# Reviewing a minibinder for a BLUF domain-containing protein

The site on this BLUF domain-containing protein from Alphaproteobacteria posed a problem of mixed chemistry. Its helices and an adjoining loop presented nonpolar side chains among charged and polar ones, so a binder had to cover greasy surface without burying polar groups unpaired.

Target sequence: MTITRLSYRSRINFSDMTLSFDEEVNRLLAVARRNNARDGLTGALLLAGHTFFQVLEGECGAVESAYARIVDDTRHIGCQIIDRRDDTARLLPGMPMFFADALDSHDGVLSNLYIPICQAPDLASYDDLASAVIFSAARQARLSSQPRAISA

Starting binder, a helical design of 72 residues: NESSAFKIFMKGMEDNLRVFAEPIKKRLEKIERLYGGGGDSKKERAEYLAEVKEIISDFSDDDKEKLFDLIK

Here is the predicted structure of the unmutated complex.
């Protein structure tokens, strides 16, 4: 079955926030995850300074409806489509909204994937975003499969 | 739950290698352009490919081979 994958960026507008920045992001993510699960959508949100990058995939009408809601959401300013394509398989199966913060402490390959996105967000391509997102998700998947160590 | 989501994601990657290979291949091409194909490019490509190997370490040998064929 064919799916639509839409990649876009926007600037963050938390001017009305009553919580910390991180708490506002978590609240936005909780709503997005619930809506995407309901609508059969998968995707990712990448935070890079003052920019949101998103990948959203699923049935074409559902993707378009979700993007329309993002464009109308005052927390997202200046939405711009980076890439739109059809495909036969998902980039982010099983993930209503994977989240990564490009400014978190990263090392090695992952740092090299995020630095150009942070330095030139207006030039980030789908391939830049997809590479950063799949490596972040895969690394977290490996960490979550390891026995949990006791905290100090 | 997060564990189930990550398991589905990793299975999806192994089942649909083409979708994941494309951004990997494009990154390898970008490294070549950024570093001009010299020694720095070779080092950056090797570090990136080592991480790819680590990410897919639990894939079947056939699927590992297929992915590397796609990304060359």
């Amino acid at each position: 079955m064919t799916i639509t994958r839409l990649s876009y960026r926007s600037r963050i507008n938390f001017s009305d926030m009553t919580l910390s920045f991180d708490e506002e992001v978590n609240r936005l993510l909780a709503v997005a995850r619930r809506n995407n699960a309901r609508d059969g959508l998968t995707g990712a949100l990448l935070l890079a300074g003052h920019t949101f990058f998103q990948v959203l995939e699923g049935e074409c009408g559902a993707v378009e409806s979700a993007y329309a809601r993002i464009v109308d959401d005052t927390r997202h300013i200046g939405c711009q489509i980076i890439d739109r394509r059809d495909d036969t398989a998902r980039l982010l199966p099983g993930m209503p909204m994977f989240f990564a913060d490009a400014l978190d402490s990263h090392d090695g390959v992952l740092s090299n994937l995020y630095i150009p996105i942070c330095q030139a967000p207006d030039l980030a391509s789908y391939d830049d975003l997809a590479s950063a997102v799949i490596f972040s998700a895969a690394r977290q998947a490996r960490l979550s499969s390891q026995p949990r160590a006791i905290s100090a | 739950n997060e564990s189930s989501a990550f398991k589905i994601f990793m299975k999806g990657m192994e089942d649909n290698l083409r979708v994941f290979a494309e951004p990997i291949k494009k990154r390898l091409e970008k490294i070549e352009r950024l570093y001009g194909g010299g020694g720095d490019s070779k080092k950056e490509r090797a570090e990136y490919l080592a991480e790819v190997k680590e990410i897919i370490s639990d894939f079947s040998d056939d699927d590992k081979e297929k992915l590397f064929d796609l990304i060359k």

All structures and binding effects here were computed, not measured. Each variant was compared with the parent sequence, the best design up to that point. Substitutions always refer to the binder.

## 1. F6S and E22P

Binder F6, in helix 1, lay against target M95, F98, A137, Q140 and A141. In helix 2, E22 paired with target R85 but sat near the like charge of D127. Predicted stability was essentially unchanged, and the parent sequence stayed. S6 touched only target A141, and P22 had no steady partner. Relief of repulsion may have offset the lost contacts.

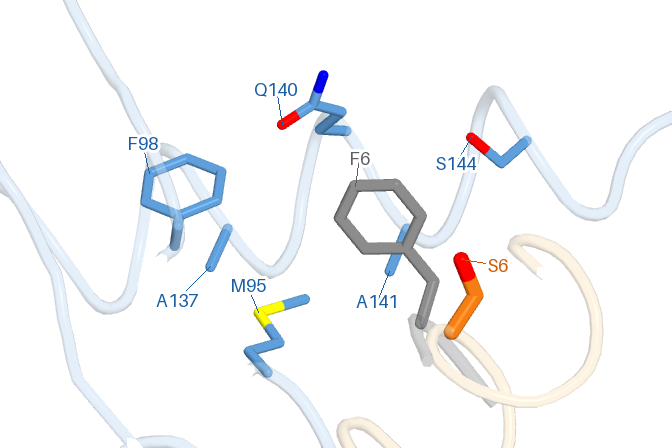
F6S, with the old side chain gray, the new one orange, and target residues including M95, F98 and A141 blue. The close-ups each come from a single predicted structure, whose polar contacts are dashed; the text follows the consensus of the predictions, so the two can differ.

## 2. F6S and E54L

The same ring was removed along with helix 3's E54, which formed a salt bridge with target R142. This pair was also computed to be neutral and was not kept. L54 retained a backbone hydrogen bond to that arginine. Neither the ring nor the salt bridge appeared essential.

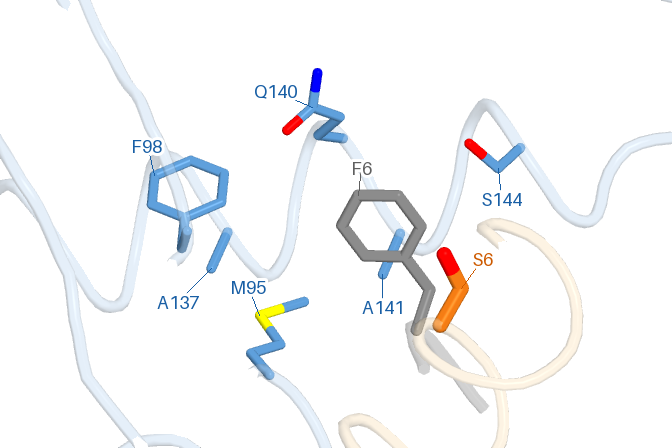
F6S beside target M95, F98, Q140 and A141.

## 3. F9V and K30Y

In helix 1, F9 nestled among target L92, M95, I134, A137 and A138, while helix 2's K30 paired with target D128. The result was a large predicted loss, and the variant was dropped. The binder could not be placed reliably, so lost nonpolar bulk and the broken charge pair both remained possible causes.

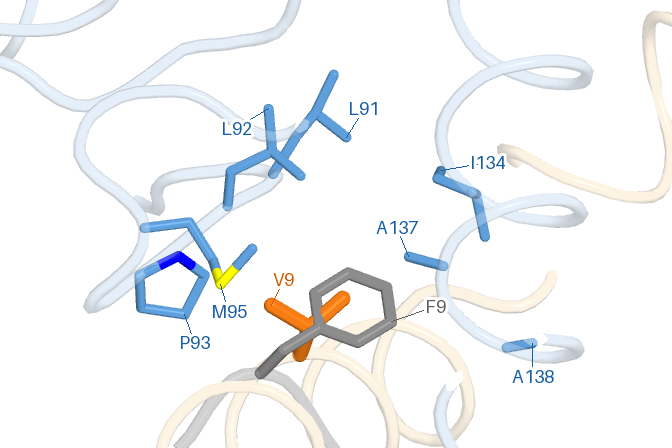
F9V with target L92, M95, I134 and A137.

## 4. F6D and R27E

F6 covered the patch around target M95 and A141. R27, in helix 2, touched target L113 and hydrogen-bonded to the N112 backbone. The two acids were predicted to stabilize the complex and entered the parent sequence. D6 formed hydrogen bonds with target Q140 and S144, and E27 with target S131. Either carboxylate could have helped by pairing with these polar donors.

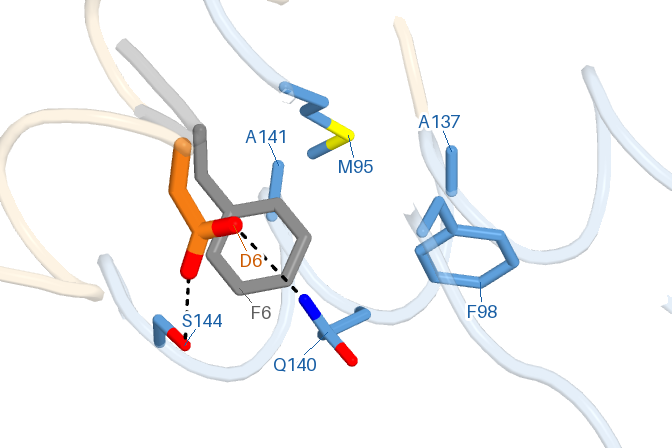
F6D near target Q140, A141 and S144.

## 5. M13F and F20L

M13 in helix 1 contacted target L91 and P93, and F20 in helix 2 met target I134 and A138. The pair was computed to be strongly unfavorable and was discarded. F13 only grazed target I134, L20 lay against I134 and F135, and binder R18 lost its salt bridge. Shape apparently mattered even when nonpolar character was preserved.

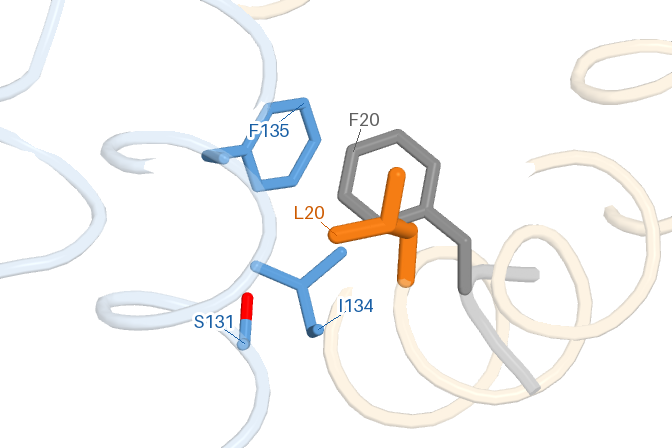
F20L near target S131, I134 and F135, with the old binder overlaid on the new pose.

## 6. F9M and G12A

F9 filled the pocket between the target's loop and helix, while nearby G12 brushed target P93. A predicted loss left the parent sequence in place. A12 settled against that proline, but M9 gave up target L92, I134 and A138 while reaching A141. A flexible chain may have filled the pocket less well than a ring.

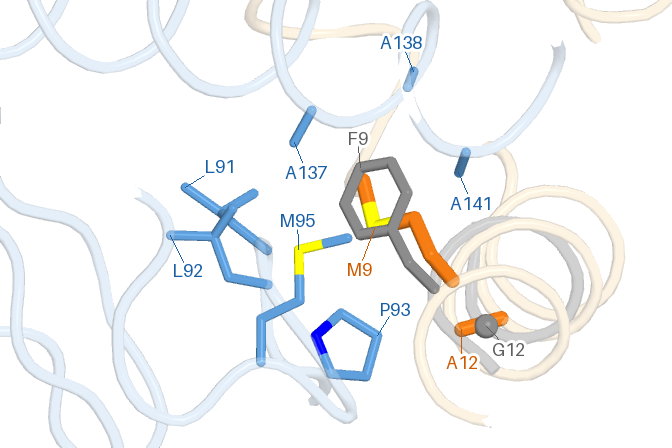
F9M and G12A among target L92, P93, M95 and A137.

## 7. M13S and E44N

M13 rested on target L91 and P93, and helix 3's E44 lightly touched target N112. These substitutions were predicted to destabilize the complex severely and were not retained. Neither new residue found a steady partner, the binder shifted, and its D6 lost its hydrogen bonds. Methionine may have helped seat helix 1.

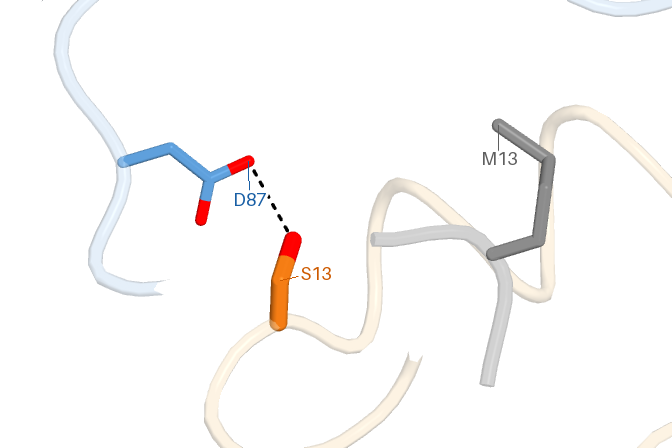
M13S and target D87, with the old binder overlaid on the new pose.

## 8. A5N and P23V

A5 in helix 1 skimmed target P93, G94 and M95, and P23 in helix 2 contacted target A130. The variant brought a predicted gain and became the parent sequence. N5 met target G94, V23 covered target A130 and S131, and binder F20 and V52 gained contact with target F135. Closer packing or removal of a helical proline could have contributed, though neither substitution was isolated.

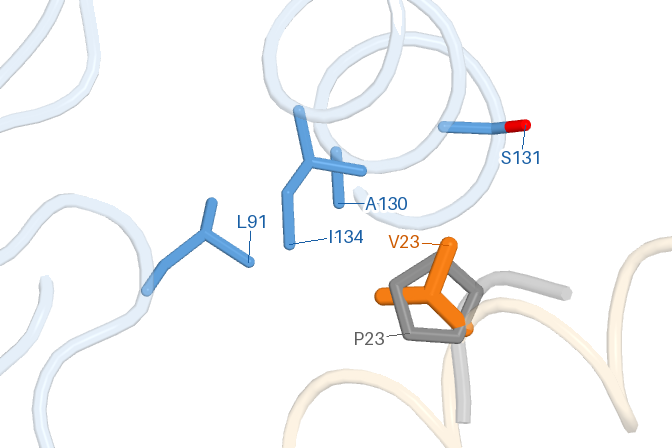
P23V facing target A130, S131 and I134.

## 9. E27R and S41A

E27 touched target L113 and hydrogen-bonded to S131, whereas helix 3's S41 had no steady partner. Computed stability hardly moved, so the parent sequence stood. R27 kept only the leucine contact, and A41 stayed unengaged. This suggested that F6D had supplied most of the predicted gain in variant 4.

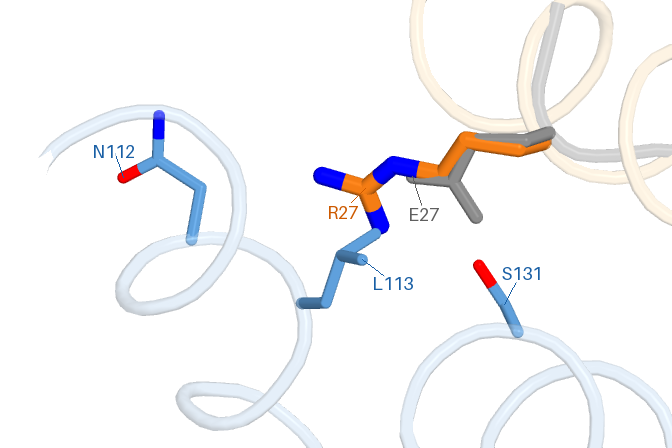
E27R beside target N112, L113 and S131.

## 10. G12F and N16V

G12 lay just within reach of target P93, and N16, in the following loop, leaned on target A89. The pair was rejected after a large predicted loss. No dependable pose emerged to explain it, although a ring replacing glycine might have crowded the target's loop.

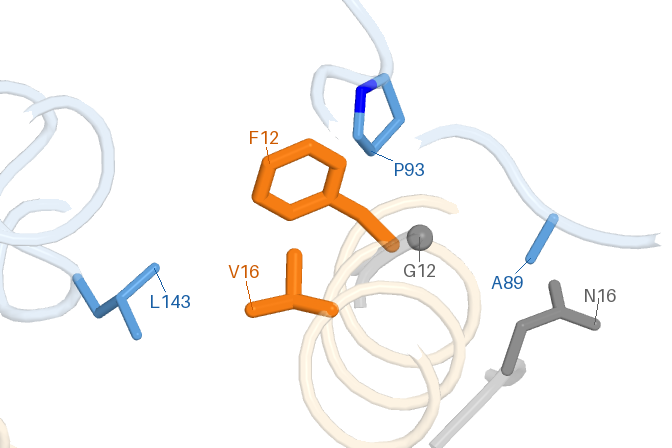
G12F and N16V with target A89, P93 and L143.

## 11. F9Y and E54Q

F9 occupied its pocket and shared a backbone hydrogen bond with target P93, while E54 now only grazed target R142. The variant was computed to be unfavorable and was set aside. Y9 kept most contacts and hydrogen-bonded to the target I134 backbone, and Q54's backbone bonded to target R142. Burying a hydroxyl may have cost more than the new bond returned.

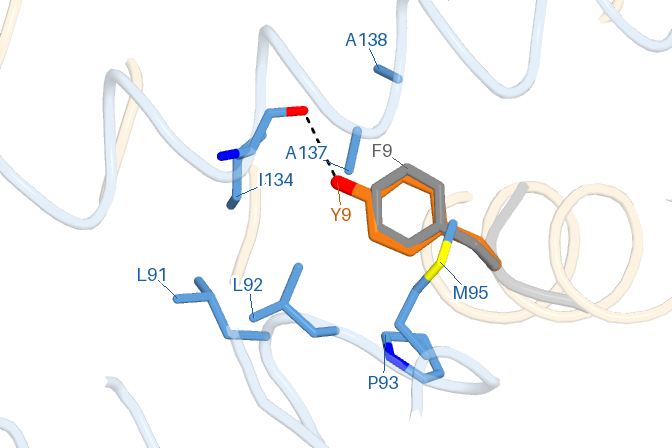
F9Y among target L92, P93, M95 and I134.

## 12. F9I and R18Q

F9 bridged the target's loop and helix. R18, in helix 2, made a salt bridge with target D87 and a hydrogen bond with T88. Replacing both was predicted to destabilize the complex greatly, and the parent sequence remained. I9 reached only target L92 and M95, and Q18 disengaged, plausibly weakening two attachment points at once.

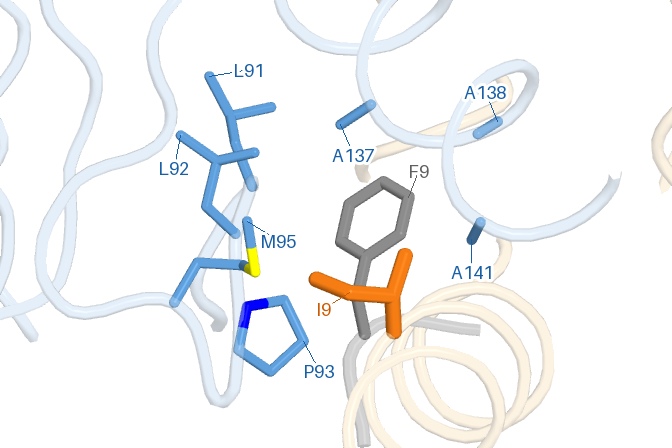
F9I near target L92, M95, A137 and A138.

## 13. F9I and Y48H

F9 sat in its pocket, and helix 3's Y48 lay against target V109 and F135. A large predicted loss ruled this variant out. I9 retained only target M95, H48 had no steady partner, and binder N5 and D6 lost contacts. Branched isoleucine probably could not span the pocket, though histidine may also have contributed.

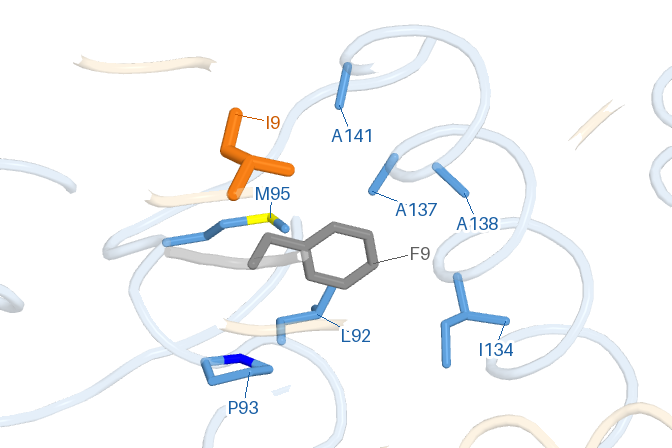
F9I with target L92, M95, I134 and A138.

## 14. R18Y and E54W

R18 engaged target D87 and T88, and E54 made glancing contact with target R142. No appreciable change was predicted, and neither substitution was adopted. Y18 hydrogen-bonded to target D87, T88 and A89, while W54 spread over target R139, R142 and L143. The added contacts did not explain the flat outcome.

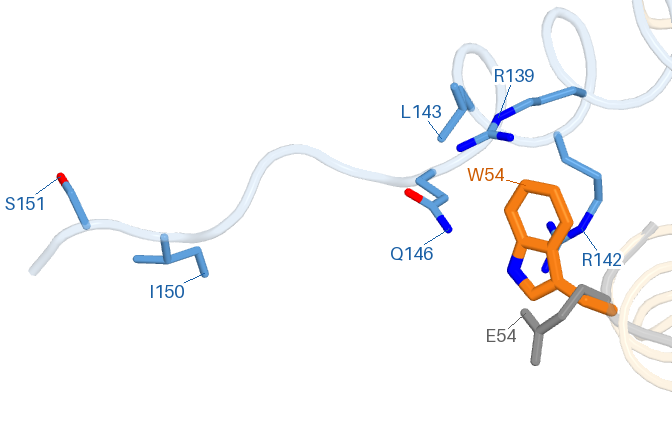
E54W beside target R139, R142 and L143.

## 15. D6L and F9I

D6 hydrogen-bonded to target Q140 and S144, one turn from the pocket-filling F9. The combination was computed to be unfavorable and was dropped. L6 covered the patch once held by F6, but I9 reached only target L92 and M95. Leucine's packing may have cushioned the predicted loss, which was smaller than in the other F9I variants.

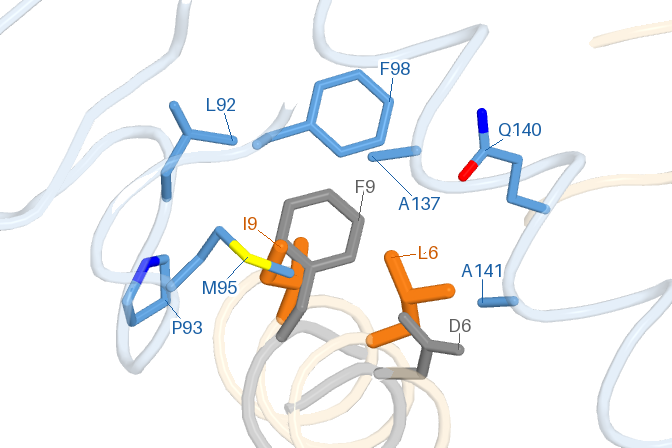
D6L and F9I among target L92, M95, F98 and Q140.

## 16. N1S and E27R

N1, at the binder's terminus, had no steady partner, and E27 contacted target L113 and S131. The predicted effect was neutral, leaving the parent sequence unchanged. S1 remained free and R27 touched target L113, again suggesting that the hydrogen bond to S131 was dispensable.

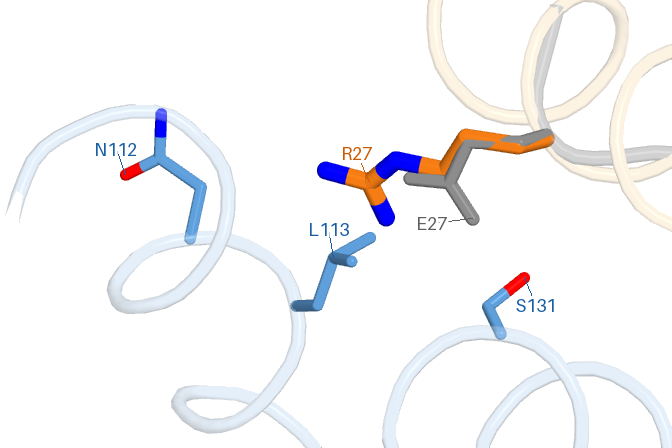
E27R near target N112, L113 and S131.

## 17. E27R and Y48L

E27 met target L113 and S131, and Y48 lay across target V109 and F135. This pair was predicted to stabilize the complex and was carried forward. R27 kept target L113 and L48 kept F135, while binder V23 gained target I134 and binder I24 gained target F135. Since E27R had appeared in two neutral variants, Y48L was the likelier contributor. A smaller side chain that stayed nonpolar, unlike histidine, may have let helix 2 settle closer.

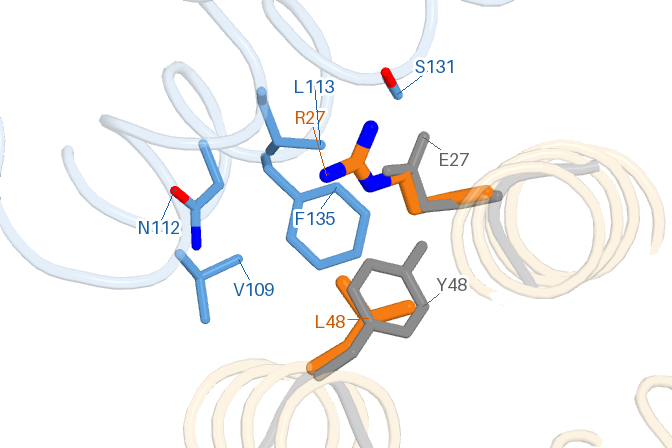
Y48L and E27R with target V109, L113, S131 and F135.

## What the predictions favored

Variant 17 was the best overall, with a large predicted gain over the start and a confidently modelled interface. It carried A5N, F6D, P23V and Y48L, with R27 restored.

Final sequence: NESSNDKIFMKGMEDNLRVFAEVIKKRLEKIERLYGGGGDSKKERAELLAEVKEIISDFSDDDKEKLFDLIK

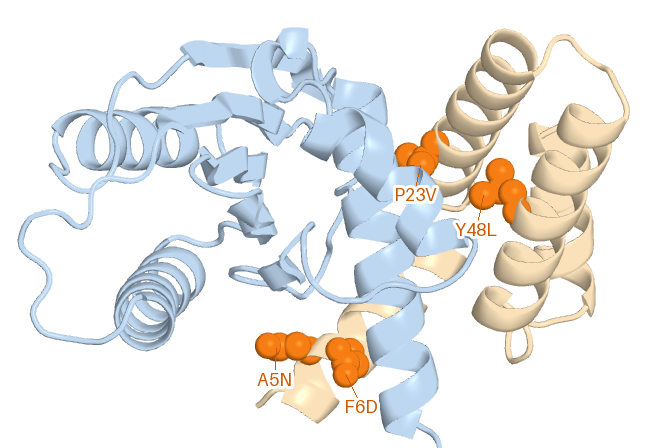
The final complex, with the target pale blue, the binder pale orange, and side chains differing from the start as orange spheres.

The predictions favored phenylalanine at binder position 9, between target L92, P93 and M95 on one side and I134, A137 and A138 on the other. Every replacement accompanied a predicted loss, although each came with a second substitution. Nonpolar binder residues M13, F20, V23, I24, L48, V52 and I55 extended this core around target I134 and F135.

At the rim, the favored design placed binder N5 against target G94 and a hydrogen-bond acceptor, D6, beside target Q140 and S144. Binder R18, K30 and E51 paired with target D87, D128 and R139, respectively, though binder positions 18, 27 and 54 tolerated quite different side chains.

Within the limits of paired substitutions, the predictions argued against aliphatic or hydroxyl-bearing replacements for binder F9, a bulky ring at position 12, and serine or phenylalanine at position 13. They favored a closely fitted nonpolar core over simply adding contacts at its edge.